# Mutating a minibinder against an IrrE-like protein

The starting design is a helical minibinder of 93 residues. Its target is an IrrE N-terminal-like domain-containing protein from Bombilactobacillus bombi.

Target sequence: MTYLLNLAFDNGIAVKIERVHSHTPSAANVKQKRIFINSNWYRPEGIIFQLAHELGHIFCKHGDLDVVYFSPSKRGIELEANRYAIKLLLPFYLDGKEPYYVNVDQFMDCFSIPTHLEKIVEQEIRKKIREI

Starting design: MSPEEKLERVAKKLLASAETEEDKEELKAAIKQMRKFFKEQAEFFEKNPEKVAEILIQMLIIVAIFAENEKVKKIVQKVIEELEKELKEAKAQ

Structure prediction before any mutation:
């Protein structure tokens, strides 16, 4: 959590964290670089992934959207945001670990990454290993 | 009333209150994102129809927080107030 909040601060991105209904989505305003995080999300371990996802919308410059809600979708700008989120979390997870021994399931469980994104996680891990 | 019908009723209220095409387009963009979320959470809302109003209100609060256009913000806030009143009356039953 602290790593992503520092990244947001360093890039002029305002993050507001509030407790609302457990199924109310986190959201971003891409144009204004503002993020709303629901700290009462029904999968609390997934809050870190949601923040990384919303940062992904902003860093990928997903257009003129005044609001975009968190979505685990495998389509369009949501897929780009989810892939970017995985890319943001990998260095944090890998800190002090050997990249060859990365356990895909452990990484996904650690951040509650939606299981249908497993192939994307594998792709990003392979890319990261190749960079080493 | 189905969750999608509740959302579309709210959408009609928001758009009916818009005075300019610019305000209307901003509201349409937000409504499009709300529709996307409702489609993705359709199973949850079908199983929990009593929670639709509360979640919809909170999503609109987020829209109001993000709105730079004061006319759009006021329109959204007015619809929020109407929905909160309806929710309180329903809970009083």
């Amino acid at each position: 959590m602290t790593y992503l909040l520092n990244l947001a601060f360093d890039n002029g991105i305002a993050v507001k964290i509030e407790r609302v209904h457990s199924h109310t989505p986190s959201a971003a305003n891409v144009k204004q670089k503002r993020i709303f995080i629901n700290s009462n999300w029904y999968r609390p371990e997934g809050i870190i992934f949601q923040l990384a996802h919303e940062l992904g919308h902003i860093f990928c410059k997903h257009g003129d959207l005044d609001v975009v809600y968190f979505s685990p979708s495998k389509r369009g700008i949501e897929l780009e945001a989810n892939r970017y989120a995985i890319k943001l979390l990998l260095p944090f997870y890998l800190d002090g670990k050997e990249p060859y021994y990365v356990n895909v399931d452990q990484f996904m469980d650690c951040f509650s990454i939606p299981t249908h994104l497993e192939k994307i996680v594998e792709q990003e891990i392979r890319k990261k290993i190749r960079e080493i | 009333m189905s969750p999608e019908e509740k959302l579309e009723r709210v959408a009609k209220k928001l758009l009916a209150s818009a005075e300019t095409e610019e305000d209307k387009e901003e509201l349409k963009a937000a409504i499009k994102q709300m529709r996307k979320f409702f489609k993705e959470q359709a199973e949850f809302f079908e199983k929990n129809p009593e929670k639709v109003a509360e979640i919809l209100i909170q999503m609109l609060i987020i829209v109001a927080i993000f709105a730079e256009n004061e006319k759009v913000k006021k329109i959204v806030q007015k619809v929020i107030e109407e929905l909160e009143k309806e929710l309180k009356e329903a809970k009083a039953q």

The binder rests its second and third helices on the target's loop from V20 to P25, its loop from L65 to S73, and the strands carrying A27 and F36. Binder K36 also forms a salt bridge with target E78.

All structures and binding effects described here are computed, not measured. Each candidate mutates the best design so far and is compared with it.

## Q58F and I62K

In helix 3, binder Q58 hydrogen-bonds to target T24 and the H21 backbone, while I62 packs against target F36. Together, Q58F and I62K are predicted to make binding weaker, and the candidate has no reliable placement. Removing hydrogen bonds or putting a charge against an aromatic ring could each be responsible.

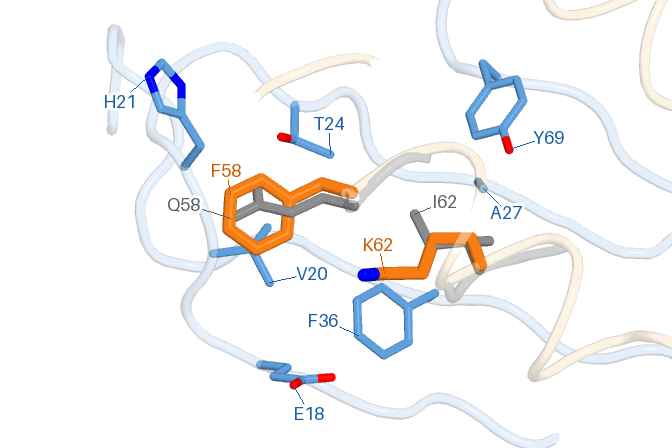
Q58F and I62K near target V20, H21, T24 and F36, with old side chains gray, new ones orange and target residues blue. In every panel, a dashed line is a polar contact in that particular model; some don't hold up in repeat predictions, and the text doesn't count them.

## Q33V

Binder Q33, in helix 2, lies against target V68 and Y69. The sequence containing Q33V is modelled to bind more loosely, with an uncertain pose. Short, branched valine may not reach the loop, and it suits a helix less well than glutamine.

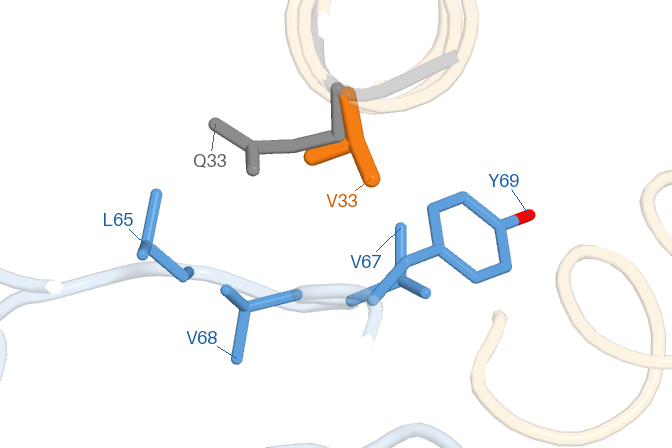
Q33V, laid onto the earlier design's pose, beside target V67, V68 and Y69.

## Q33M and M59V

Binder Q33 shares target Y69 with M59, which also touches target P25. Per the model, binding moves downward after Q33M and M59V, and no dependable arrangement emerges. Valine may leave a gap where methionine bridged two loops, but the mutations cannot be judged separately.

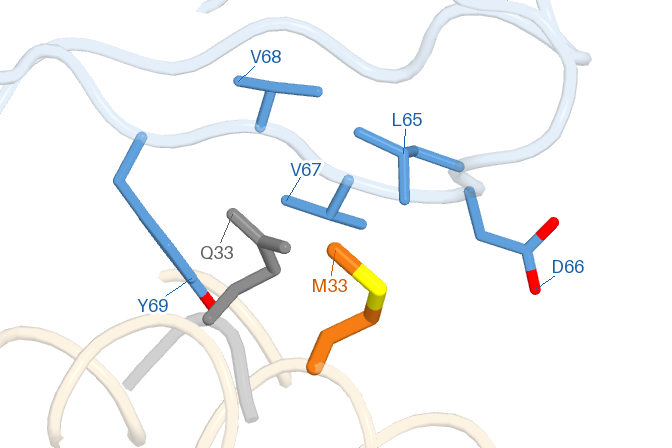
Q33M beside target V67, V68 and Y69.

## I55R and F66T

Binder I55 touches target H21 and H23, and F66, at the end of helix 3, nestles among target A27, A28, N29, R34 and V67. I55R with F66T is predicted to make binding weaker. The pose is unresolved, though trading a well-surrounded ring for a small polar group plausibly sacrifices packing.

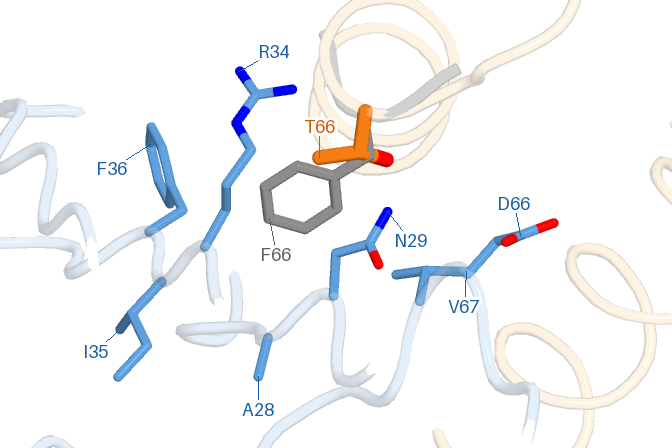
F66T, laid onto the earlier design's pose, among target A28, N29, R34 and V67.

## E26H and E81K

Binder E26, in helix 2, sits near target D66, another negative charge, while E81 in helix 4 has no lasting target contact. The sequence containing E26H and E81K is predicted to bind far more tightly, and it becomes the best design so far.

H26 hydrogen-bonds to D66, whereas K81 still makes no steady contact. Replacing repulsion with a hydrogen bond is the likeliest explanation, although the change of charge at position 81 may contribute.

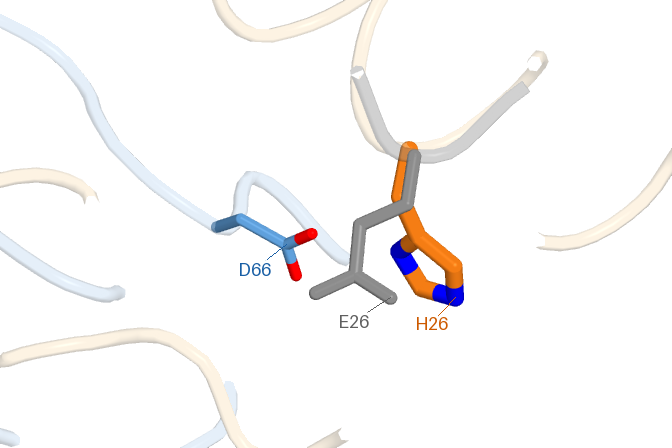
E26H beside target D66.

## F37Y and I55V

Binder F37 rests on target P25, and I55 on target H21 and H23. Modelled binding moves neither up nor down after F37Y and I55V, so neither is kept.

Y37 retains P25, touches target W41 and hydrogen-bonds to the target H23 backbone. V55 keeps both histidines, while binder K36 stops packing on target E78. The gains and losses may simply balance.

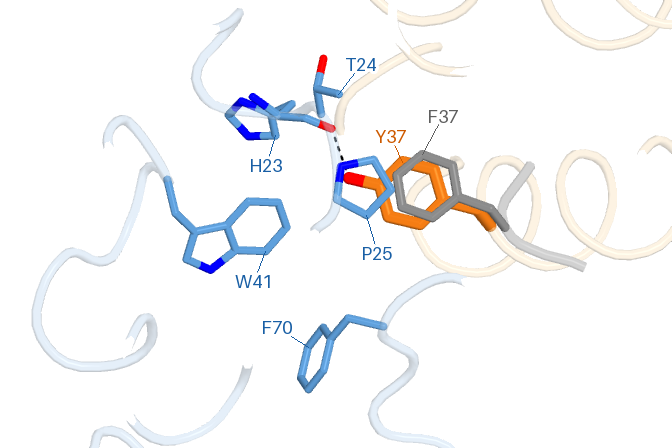
F37Y near target H23, P25 and W41.

## F37R and F66Y

Both binder phenylalanines make packing contacts, F37 with target P25 and F66 with a pocket formed largely by the target's strands. F37R with F66Y is predicted to make binding far weaker, and the model cannot place the binder with confidence. Each mutation adds a polar group that may be costly to bury.

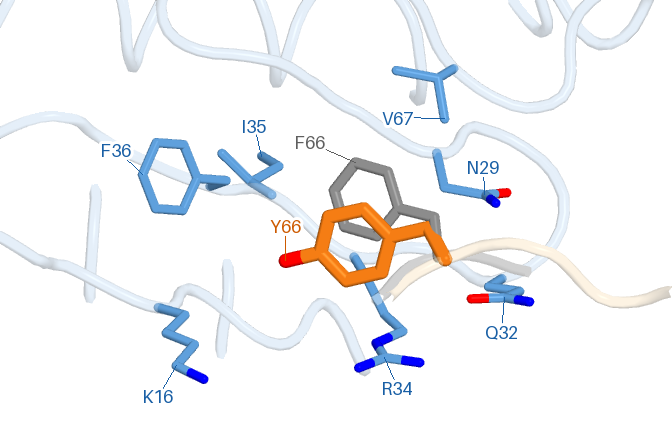
F66Y among target N29, R34, I35 and V67.

## M34E and F66W

Binder M34 touches target Y69, and F66 occupies its pocket beside target A27 and R34. The sequence containing M34E and F66W is expected to bind far more loosely. With no trustworthy pose, a charge against Y69 and an oversized ring both remain possible causes.

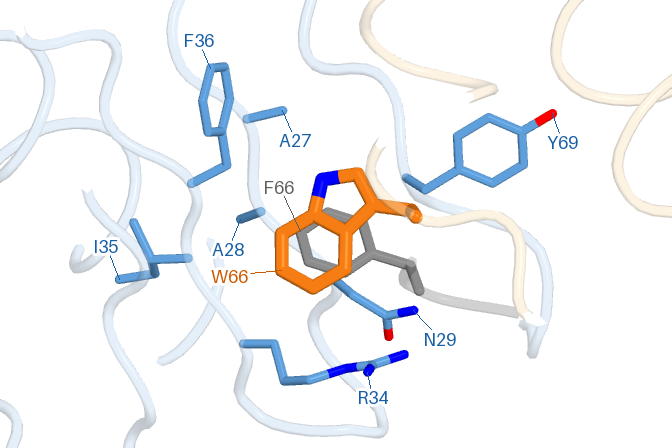
F66W among target A27, A28, N29 and R34.

## M59W and V63Y

Binder M59 packs on target P25 and Y69, while V63 only grazes target V67 and Y69. Per the model, binding moves downward after M59W and V63Y.

W59 keeps methionine's contacts, and Y63 gains packing on V67 and a backbone hydrogen bond to Y69. However, binder H26 loses its bond to target D66, and Q33 leaves target V68 and Y69. The larger rings may fit at helix 2's expense.

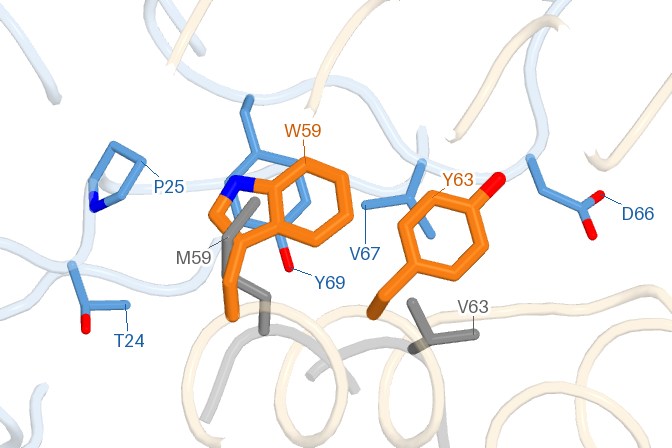
M59W and V63Y near target P25, V67 and Y69.

## E40K

Binder E40, in helix 2, hydrogen-bonds to target S71. E40K is predicted to make binding far weaker.

K40 lies against target S73 without that bond, and the salt bridge between binder K36 and target E78 disappears. Lysine cannot accept a hydrogen bond as glutamate does, and its charge may push away K36, one helical turn back.

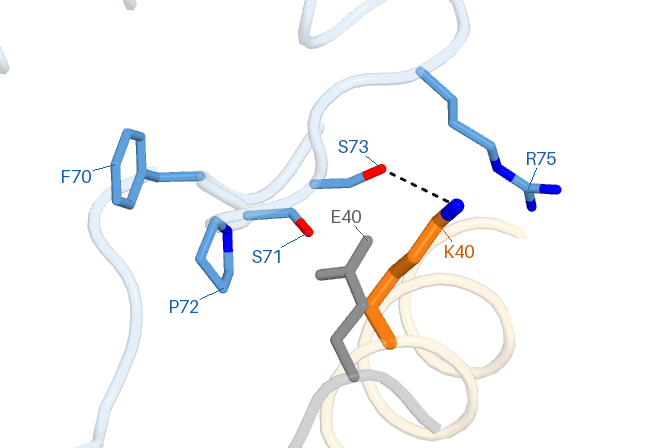
E40K near target S71, P72 and S73.

## Q58N and I61K

Binder Q58 touches target V20, H21 and T24, hydrogen-bonding to the last two, whereas I61 has no persistent contact. The sequence containing Q58N and I61K is modelled to bind more tightly and becomes the best design so far.

N58 keeps V20 and the bond to T24 but gives up H21, and K61 forms no steady contact. Binder I65 now packs on target F36. A shorter amide might let helix 3 settle better, but neither mutation is tested alone.

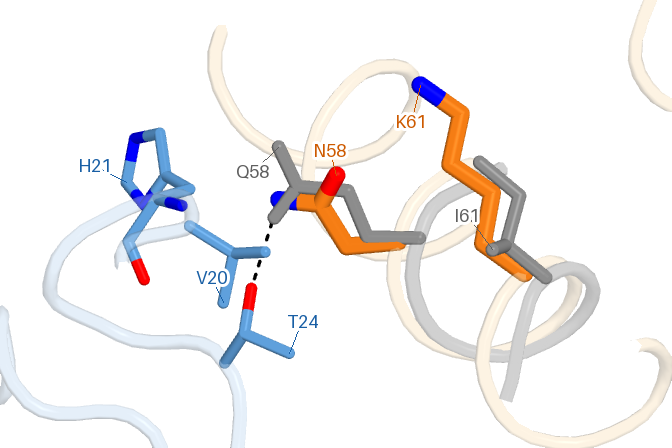
Q58N and I61K, shown with target V20, H21 and T24.

## F66W

Binder F66 now touches target A27 through N29, R34 through F36, and V67. After F66W alone, modelled binding moves sharply downward.

W66 touches the same residues, but its backbone hydrogen bond shifts from target N29 to Q32. Neighboring binder I65 loses its backbone bond to target R34 and its packing on target F36. The larger ring probably displaces the end of the helix.

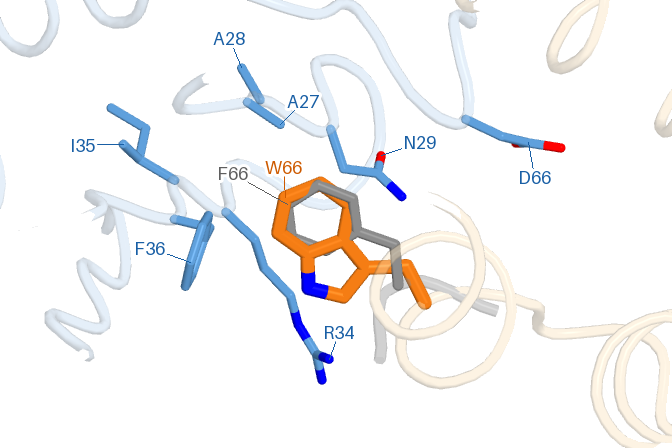
F66W among target A27, N29, R34 and F36.

## Q33I and F66W

Binder Q33 currently rests on target V67 and Y69, with F66 in its usual pocket. Q33I with F66W is predicted to make binding far weaker.

I33 touches target L65 and Y69. The backbone bond from binder I65 to target R34 is again missing, as is the salt bridge to target E78. Since F66W is costly by itself, this says little about isoleucine except that it offers no rescue.

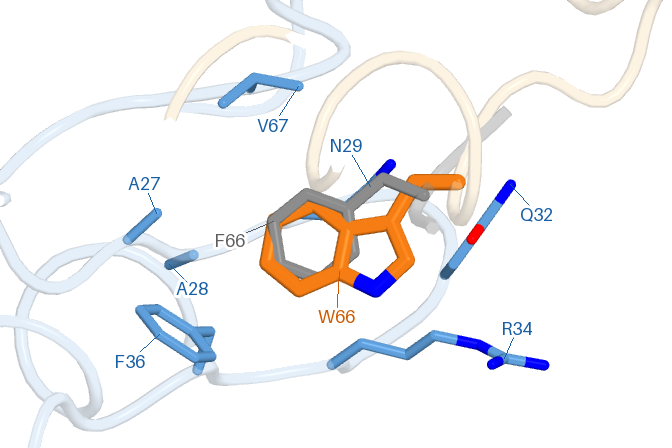
F66W near target N29, Q32, R34 and V67.

## N58S and V63T

Binder N58 packs on target V20 and bonds to T24, while V63 brushes target V67 and Y69. The sequence containing N58S and V63T is expected to bind more loosely.

S58 keeps those contacts and regains the bond to the target H21 backbone, while T63 only skims Y69. Hydrogen bonds appear elsewhere too, yet binder M34, K51 and M59 lose packing on target Y69, H21 and P25, respectively. That loss may outweigh the added bonds.

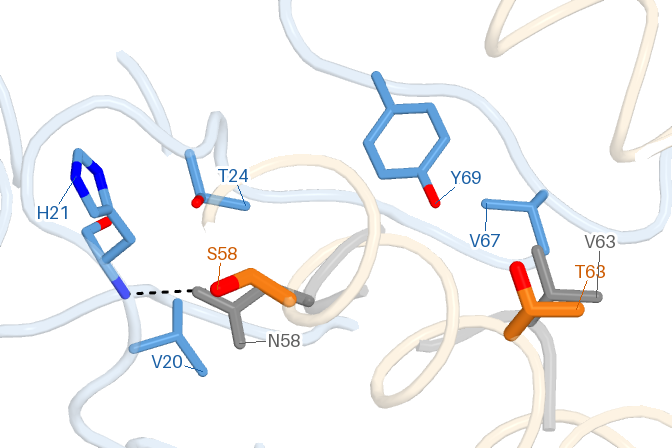
N58S and V63T with target V20, T24, V67 and Y69.

## Q33M and I62L

Binder Q33 contacts target V67 and Y69, and I62 contacts target F36. Per the model, binding falls steeply after Q33M and I62L.

M33 retains only Y69. L62 still meets F36, but binder I65 and F66 no longer do, and F66 also leaves target I35. Leucine's different branching may disturb this cluster, though methionine could share the blame.

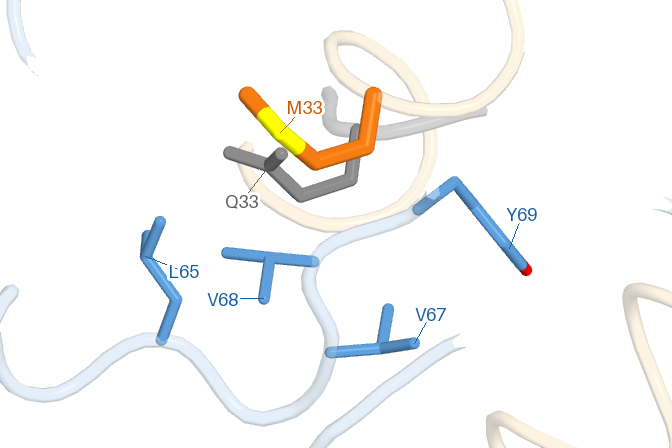
Q33M beside target V67, V68 and Y69.

## F44L and I55H

Binder F44 packs on target H23, and I55 lies against the same histidine-bearing loop. F44L with I55H is predicted to make binding far weaker, leaving the binder's position uncertain. Losing an aromatic face and making position 55 polar could both weaken this patch.

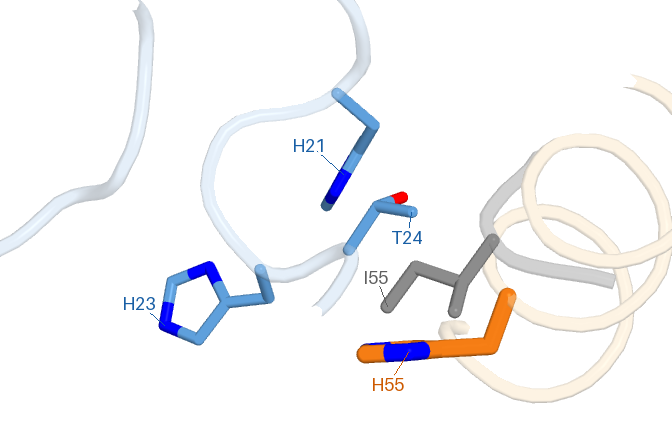
I55H near target H21, H23 and T24.

## K51E

Binder K51, early in helix 3, lies against target H21. The sequence containing K51E is predicted to bind more tightly and becomes the best design so far.

E51 preserves the packing and adds a hydrogen bond to H21. A carboxylate can accept a bond from the histidine ring, which probably explains the gain.

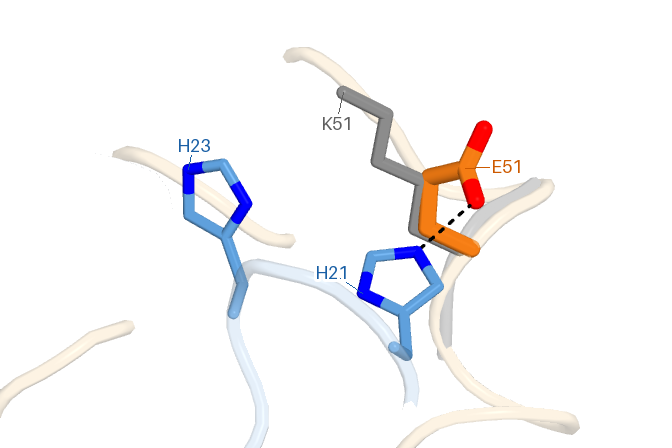
K51E near target H21 and H23.

## V63I

Binder V63 makes only glancing contact with target V67 and Y69. Modelled binding moves neither up nor down after V63I, so valine stays. I63 does pack on V67, but the extra contact apparently adds little.

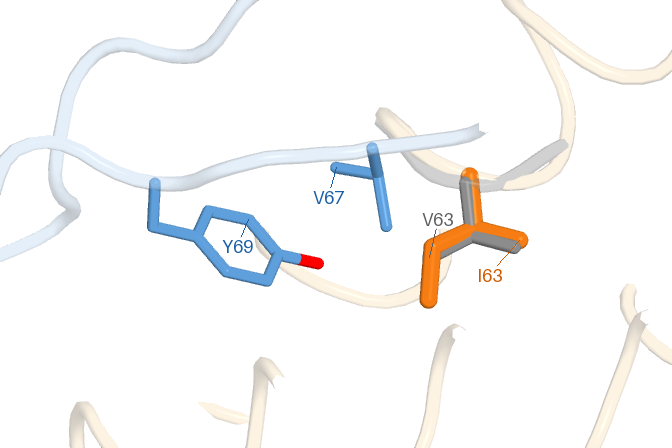
V63I beside target V67 and Y69.

## The resulting design

The best design overall carries E26H, K51E, Q58N, I61K and E81K. It is predicted to bind far more strongly than the starting design, with a confidently modelled interface.

Final sequence: MSPEEKLERVAKKLLASAETEEDKEHLKAAIKQMRKFFKEQAEFFEKNPEEVAEILINMLKIVAIFAENEKVKKIVQKVIKELEKELKEAKAQ

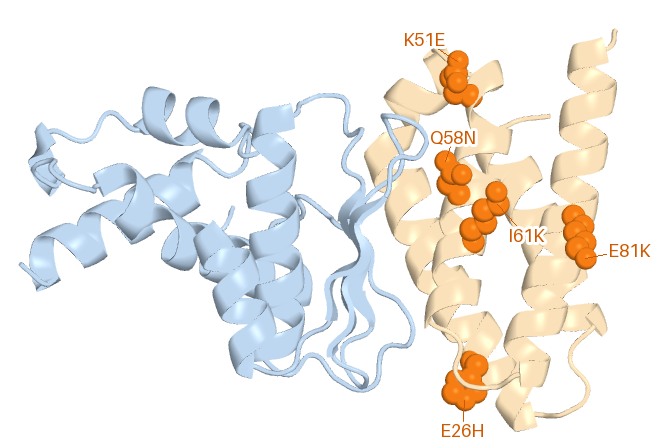
The final complex, with the target pale blue, the binder pale orange and side chains that differ from the start as orange spheres.

## What this target wants from a binder

The predictions favor a packed core with phenylalanine at binder position 66, flanked by I62 and I65 against target F36. Tryptophan at 66 fares badly even alone. Binder Q33, M34 and M59 cover target Y69, F37 covers target P25, and F44 and I55 meet the target's histidines. Tyrosine at 37 and valine at 55 are tolerated together, as is isoleucine at 63 on its own.

Around that core, the predictions favor matched polar partners: glutamate at binder position 51 for target H21, glutamate at 40 for target S71, and lysine at 36 for target E78. Histidine at 26, facing target D66, and asparagine at 58, facing target T24, also belong to the favored design, though each arrives together with a lysine that makes no steady contact.

The modelled results argue against lysine at binder position 40 and valine at 33. Less directly, they discourage an acid beside target D66, new charges within the core, and paired bulky rings at 59 and 63. An added contact is not enough in these predictions, especially when neighboring residues lose theirs.